Q: The target is a probable deoxycytidylate deaminase from Diabrotica.

Target sequence: MAGRRDYLTTEAFFMEIAKLAAQRSKDPVTQVGACIVKDNKHVVGIGYNHMPNDSDEFSWENTEGNKHDNKHIYVIHAEKCAILNKTADINGCTIYVTLFPCNECAKDVIEAGIKEVVYLSDKYAKKQSTIQAKKMFDKVGVFYREYGLKQEPAVKEESGTKKRKLGRVTQVGTVFFYNKYLKIYRY

Starting minibinder sequence: QEESEEEKFAREWIDLLDEFFEDRGGKMTAEEFREFAKKIDEIAEKFDIDPIELAMAFVNLWLEYNQ

Folding the sequences together gives this model.
């Protein structure tokens, strides 16, 4: 039997990050995640749909007929969350989303200067808000495409030359490893 | 000498990163990534770190490792 061939490609990794962000959502019905990527090289924003400050003070009730107290009044969408939490300039970036943006989030995406939307699902493609979002993207030249899994050949490698390196690490060396890895995470 | 909380975090974080980069060669399936992400969440909770920020640090390390 051949070695494993289902290793994550870079693009698949970005969508997996968006999916993981969605798992943080407290929405009991629809969990949405977003991941903003600069130059296909850096993740510069991650978001999920949540109440303001992730507060438990807001009801998640999707009350049909209660126009004054339902989740849609309060919720911050994953796209807006990712944009608000950006760690770098996002002009020209790509956003990976688990669900196609609504018309309100499409405005946020456009105004942020994002140039490409990669979506996992357009489950609500027939809703007016989704149709409107696509029309806005078409008018201003934001590209959008459905995420597709591509099966790419994987190189089977046995990496096994190094053991855990903490043995060479003193207190100073621990700070060095810490800086090596954590400097990147603050990017 | 007693290990500070920062040193404990660094040790556990480096151990997890070594498991991924040294032992697995920087490769994993989607299922393995989800399991690995649970370990990231456990470290984040233990040391009171935002799990999204820690996950973002890991992802950017992966991208640097794989160019």
């Amino acid at each position: 039997m051949a070695g494993r061939r289902d290793y994550l490609t870079t693009e698949a990794f970005f969508m997996e990050i968006a999916k993981l962000a969605a798992q943080r959502s407290k929405d009991p019905v629809t969990q949405v995640g977003a991941c903003i990527v600069k130059d296909n090289k850096h993740v510069v924003g991650i978001g999920y749909n949540h109440m303001p400050n992730d507060s438990d003070e807001f009801s998640w009730e999707n009350t049909e007929g209660n126009k004054h107290d339902n989740k849609h009044i309060y919720v911050i969408h994953a796209e807006k969350c990712a944009i608000l939490n950006k760690t770098a300039d996002i002009n020209g970036c790509t956003i990976y989303v688990t669900l196609f943006p609504c018309n309100e989030c499409a405005k946020d995406v456009i105004e942020a200067g994002i140039k490409e939307v990669v979506y996992l699902s357009d489950k609500y493609a027939k809703k007016q808000s989704t149709i409107q979002a696509k029309k806005m993207f078409d008018k201003v030249g934001v590209f959008y495409r459905e995420y597709g899994l591509k099966q790419e050949p994987a190189v089977k490698e046995e990496s096994g030359t190094k053991k855990r390196k903490l043995g060479r690490v003193t207190q100073v060396g621990t700070v060095f490893f810490y800086n090596k890895y954590l400097k990147i995470y603050r990017y | 000498q007693e290990e500070s909380e920062e040193e404990k975090f660094a040790r556990e974080w480096i151990d997890l990163l070594d498991e991924f980069f040294e032992d697995r060669g920087g490769k994993m399936t989607a299922e393995e990534f989800r399991e690995f992400a649970k370990k990231i969440d456990e470290i984040a909770e233990k040391f009171d770190i935002d799990p999204i920020e820690l996950a973002m640090a890991f992802v950017n390390l992966w991208l640097e490792y794989n160019q």

A: All structures and outcomes here are computed rather than measured, with each effect inferred by comparing predicted interfaces.

Q: Is the mutant with M to L at binder position 28 predicted to bind the target more strongly?

A: Yes, it is predicted to bind more strongly, and becomes the best design so far. In the loop after the binder's first helix, both residues make a backbone-to-backbone hydrogen bond with target L8. Leucine gives up methionine's contact with target F13, and the binder repositions, separating its F9 from target Y178 and its I52 from target R24. These losses don't explain the gain.

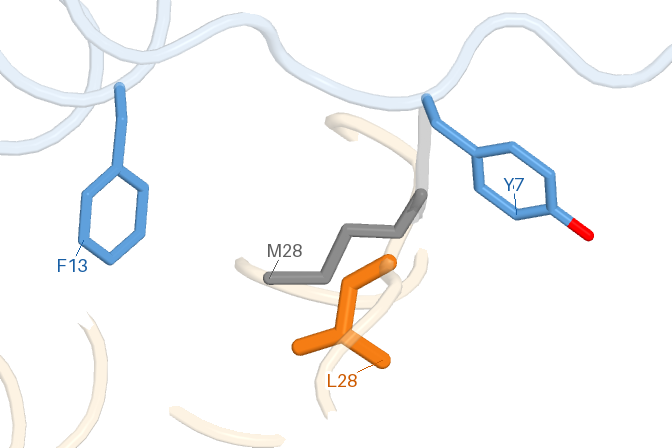
M to L at position 28 is shown with target Y7 and F13, with the old side chain gray, the new one orange and target residues blue. Each close-up shows one of several predicted models, with close polar atoms joined by dashes; only those that persist from model to model count as bonds in the text.

Q: Do T to W at position 29 and R to H at position 34 together strengthen predicted binding?

A: No, predicted binding gets far weaker, and both are dropped. Binder T29, in that same loop, lies against target D6 and Y7, while R34 in the second helix forms a salt bridge with target E16. The mutant cannot be placed reliably on the target, so its contacts are unknown. Tryptophan may be too bulky there, but either substitution could be responsible.

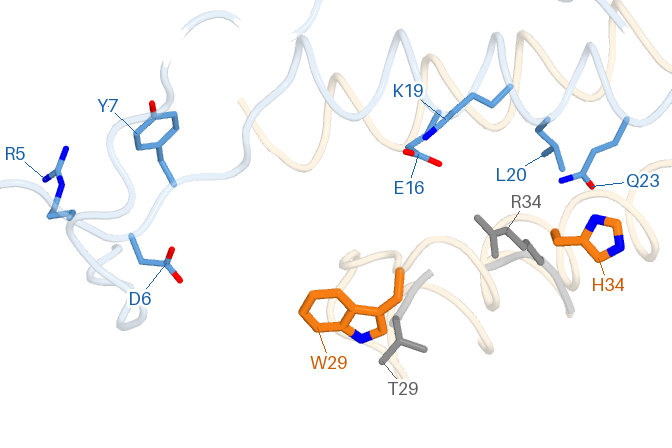
T to W at position 29 and R to H at position 34 are shown with target D6, Y7, E16 and K19.

Q: With A to L at position 55, what outcome for binding would you anticipate?

A: A predicted improvement, and leucine is carried forward. Alanine, in the binder's third helix, only grazes target R24. Leucine reaches target L20, and binder I52 regains contact with target R24. The larger nonpolar side chain probably fills space beside a hydrophobic part of the target's helix.

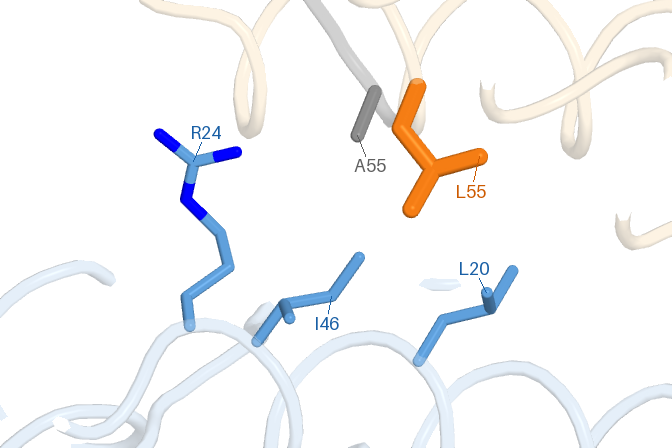
A to L at position 55 is shown with target L20, R24 and I46.

Q: Is the mutant with L to M at position 54 predicted to bind more strongly?

A: No, it appears comparable in the prediction, so leucine stays. Neither side chain at this third-helix position keeps a consistent contact with the target in this comparison, which may be why the exchange matters little.

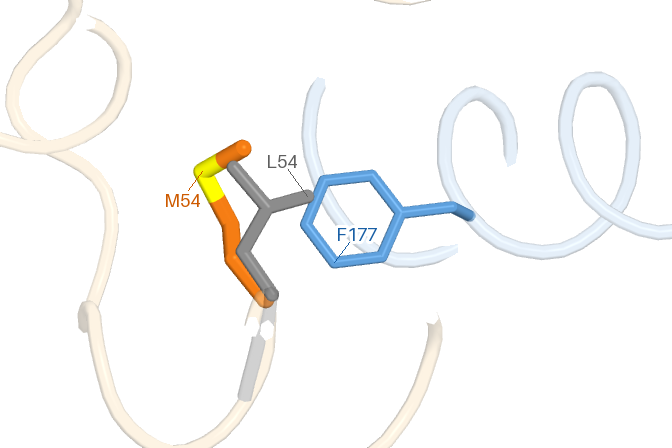
L to M at position 54 is shown with target F177.

Q: Does K to V at position 27 strengthen predicted binding?

A: No, predicted binding gets weaker, and lysine stays. Both residues rest against target Y7, so the contacts don't explain the decline. Valine is shorter, uncharged and branched near the backbone, any of which might suit this binder loop less well.

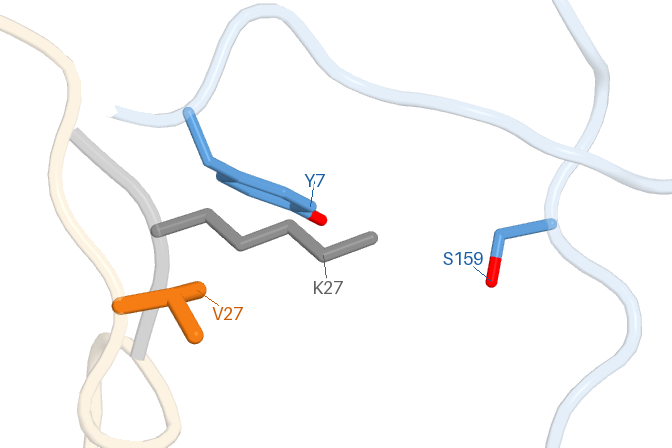
K to V at position 27 is shown with target Y7 and S159.

Q: What would you anticipate from F to L at position 33 together with M to Q at position 56?

A: A predicted improvement, making this the best design so far. In the binder's second helix, L33 keeps phenylalanine's neighbors: target L8, F13, E16, I17 and L20. In the third helix, M56 lies along the target strand from V43 to I46. Glutamine still touches target V43 and I46, and adds hydrogen bonds to the V43 backbone and to T87. Binder E53 also gains a hydrogen bond to target Y181, and binder L55 reaches target I17.

An amide can satisfy polar groups along a strand in a way methionine cannot. That is a plausible reason, though neither substitution can be credited alone.

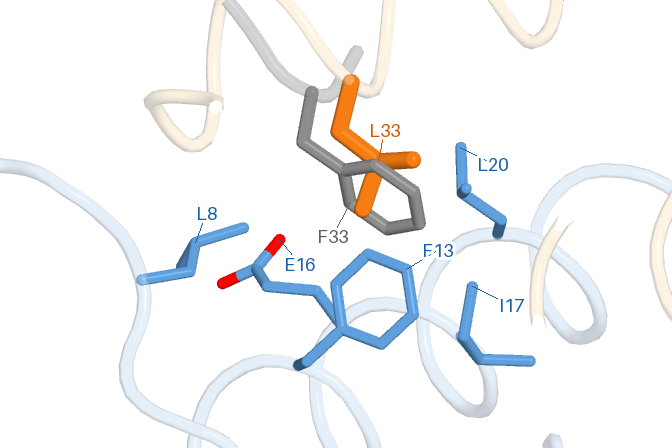
F to L at position 33 is shown with target L8, F13, E16, I17 and L20.

Q: Is the mutant with L to F at position 28 and E to G at position 53 predicted to bind more strongly?

A: No, it is predicted to bind more weakly, and neither is kept. Binder F28 preserves the backbone bond to target L8 and nestles against target L8 and F13. Glycine, in the third helix, loses the hydrogen bond to target Y181. The binder also moves, and its I49 leaves that tyrosine. The cost could come from the bulky ring, from the lost contacts, or from glycine loosening the helix.

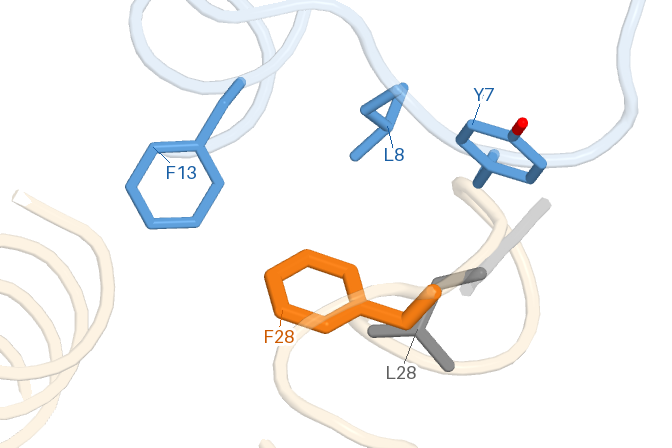
L to F at position 28 is shown with target Y7, L8 and F13.

Q: Does A to K at position 30 strengthen predicted binding?

A: No, predicted binding stays about the same, so alanine remains. Both residues touch target E16 from the binder's second helix. Lysine adds a salt bridge to it, but binder R34 loses its own, and the new positive charge sits near target K19. One charge pair seems simply to replace another.

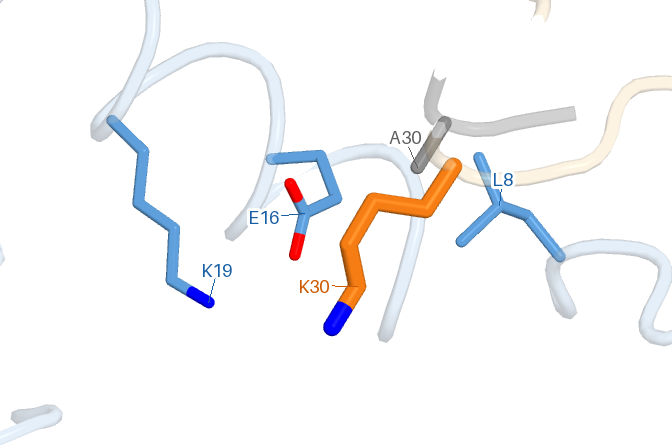
A to K at position 30 is shown with target L8, E16 and K19.

Q: What would you anticipate from P to D at position 51 with Q to M at position 56?

A: A predicted decline, so both are dropped. Early in the third helix, binder D51 keeps proline's contact with target R24 and adds a salt bridge. Methionine spreads over target V43 to I46 and T87, but lacks glutamine's hydrogen bonds. Binder Q67 gains a bond to the backbone of target K41, while binder E53 loses target Y181 and binder L55 loses target I17 and L20. This fits a preference for glutamine at 56, although removing the proline could also be to blame.

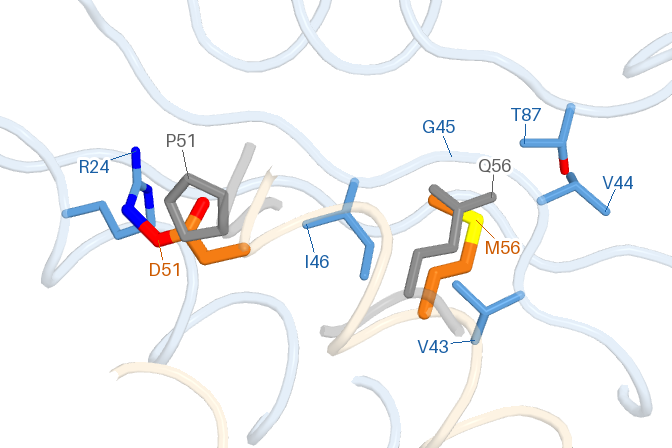
Q to M at position 56 and P to D at position 51 are shown with target R24, V43 to I46 and T87.

Q: Is the mutant with F to L at position 21 and A to G at position 37 predicted to bind more strongly?

A: Yes, it is predicted to bind more strongly, and both are carried forward. In the binder's first helix, F21 rests on target V169, whereas leucine only brushes target L166. In the second helix, glycine retains just a trace of alanine's contact with target L20. Binder I14 now meets target V169 and binder W62 meets target L8, while binder E53 loses its bond to target Y181 and binder N60 lies less closely against target V43. Smaller side chains may let their neighbors settle differently, but the contacts give no clear cause.

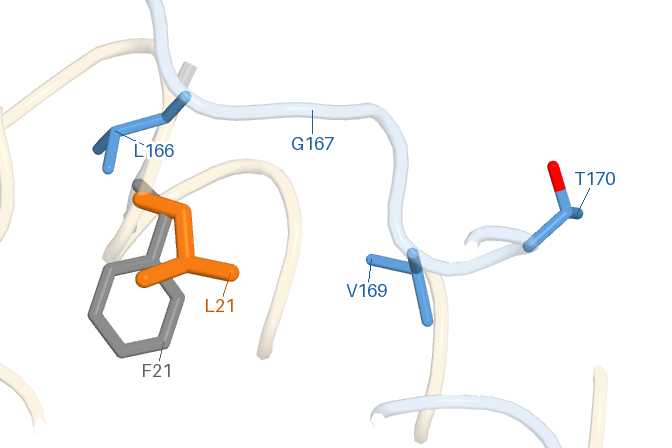
F to L at position 21 is shown with target L166, G167, V169 and T170.

Q: Does V to A at position 59 strengthen predicted binding?

A: Yes, predicted binding strengthens, giving a new best design so far. From the third helix, alanine touches the same target residues as valine: F13, I17 and V43. The binder resettles, bringing its I52 against target A21, its F58 against target F13 and its N60 against target V43. Meanwhile binder I14, L33 and W62 lose target V169, I17 and L8, respectively. Alanine favors helices and may fit this hydrophobic spot with less crowding.

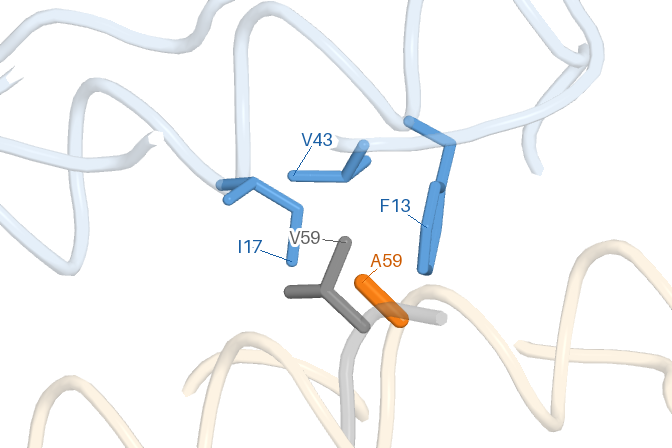
V to A at position 59 is shown with target F13, I17 and V43.

Q: What would you anticipate from L to Q at position 21 with I to M at position 52?

A: Essentially no predicted change, and neither is adopted. Binder Q21 reaches target L166, where leucine now has no lasting contact. In the third helix, M52 keeps target A21 and Y48 but trades I46 for R24. Binder Q56 picks up target V44, and binder L61 leaves target G173. The gains and losses may offset each other.

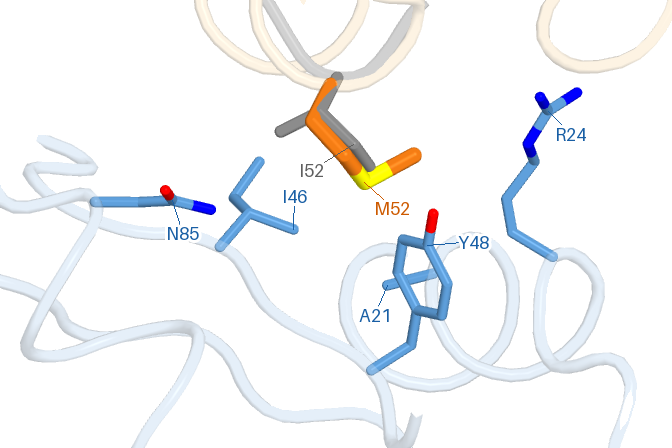
I to M at position 52 is shown with target A21, R24, I46, Y48 and N85.

Q: Is the mutant with G to M at position 37 predicted to bind more strongly?

A: No, the prediction is comparable, and glycine stays. Methionine makes fuller contact with target L20, but binder L33 loses target E16 and binder I52 loses target Y48. Binder R34 also moves away from the positive charge of target K19. Since a long side chain is tolerated, position 37 does not seem to need a tiny one.

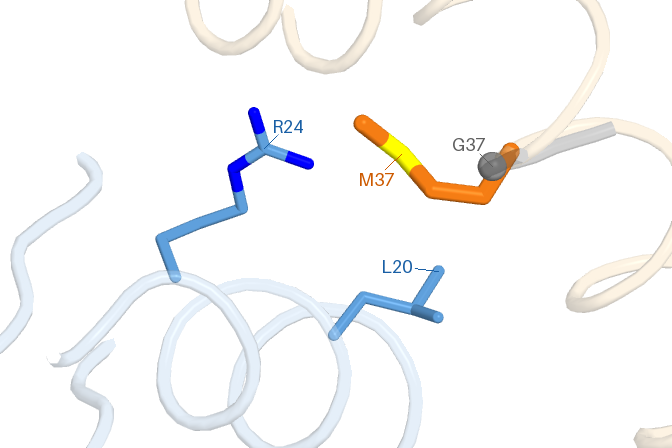
G to M at position 37 is shown with target L20 and R24.

Q: Does L to A at position 61 strengthen predicted binding?

A: No, predicted binding stays about the same, and leucine is retained. Alanine gives up this third-helix position's contact with target G173, while binder E6 gains one with target Y185. The leucine contact seems dispensable or easily offset.

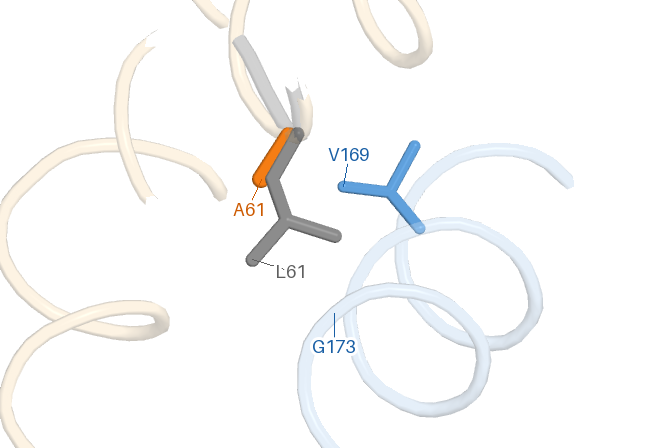
L to A at position 61 is shown with target V169 and G173.

Q: What would you anticipate from R to K at position 34?

A: Essentially no predicted change, so arginine stays. Lysine only skims target E16 and L20, losing both the salt bridge to E16 and the unfavorable closeness to target K19. Binder E32 switches its salt bridge from target R4 to R5, binder I49 gains target Y181, and binder T29 loses target D6. The bridge from position 34 looks expendable, so its loss alone is unlikely to explain the earlier large drop with W29 and H34.

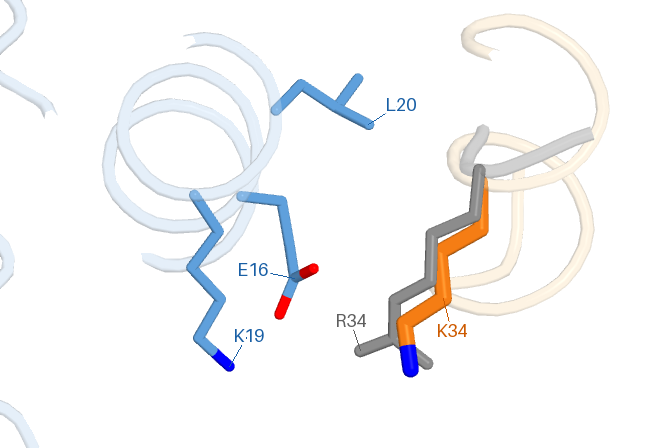
R to K at position 34 is shown with target E16, K19 and L20.

Q: Is the mutant with E to L at position 7 predicted to bind more strongly?

A: No, it is predicted to be comparable, and glutamate remains. In the binder's first helix, glutamate makes no persistent target contact and leucine only grazes target Y178, probably burying too little surface to matter.

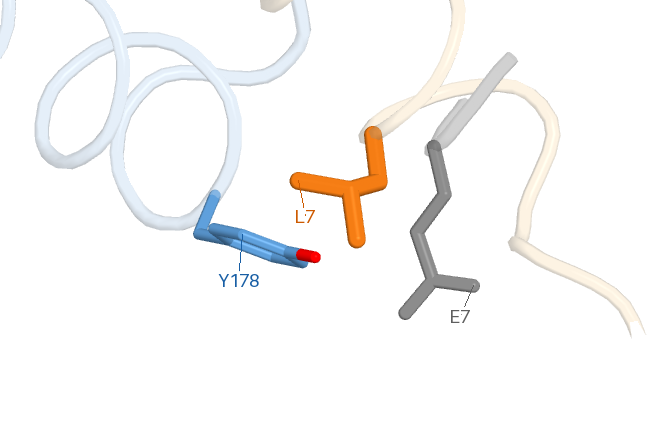
E to L at position 7 is shown with target Y178.

Q: Which design is best overall?

A: The mutant that emerges from V to A at position 59. It carries L21, L28, L33, G37, L55, Q56 and A59. It is predicted to bind far better than the starting design, and its interface is modelled with confidence.

Final sequence: QEESEEEKFAREWIDLLDEFLEDRGGKLTAEELREFGKKIDEIAEKFDIDPIELLQAFANLWLEYNQ

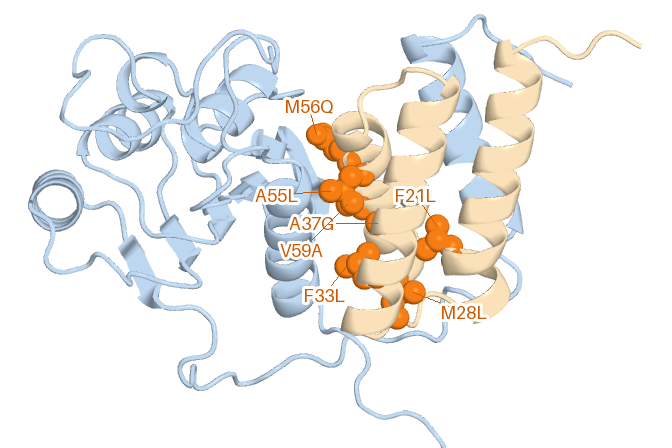
The whole final complex is shown with the target pale blue, the binder pale orange and side chains that differ from the start as orange spheres.

Q: What does this target want from a binder?

A: The predictions favor nonpolar side chains of the right size over the target's helical face at F13, I17 and L20 and the neighboring strand at V43 and I46. Binder L33, I52, L55, F58, A59 and W62 cover this surface. Single substitutions support growing position 55 to leucine, shrinking 59 to alanine, and using leucine at 28, whose backbone bonds to target L8.

Along the strand, the predictions favor polar partners for the target's V43 backbone, supplied by binder Q56 and N60. Q56 also bonds to target T87, though its support comes only from paired substitutions, as does that for L21, L33 and G37.

Salt bridges to target R4, E16 and R24 border the interface, but the mutants that add one bring no predicted gain, and the substitutions tried at binder positions 7, 54 and 61 make little difference. The predictions argue against valine at 27 and against the pairs F28 with G53, D51 with M56 and, above all, W29 with H34.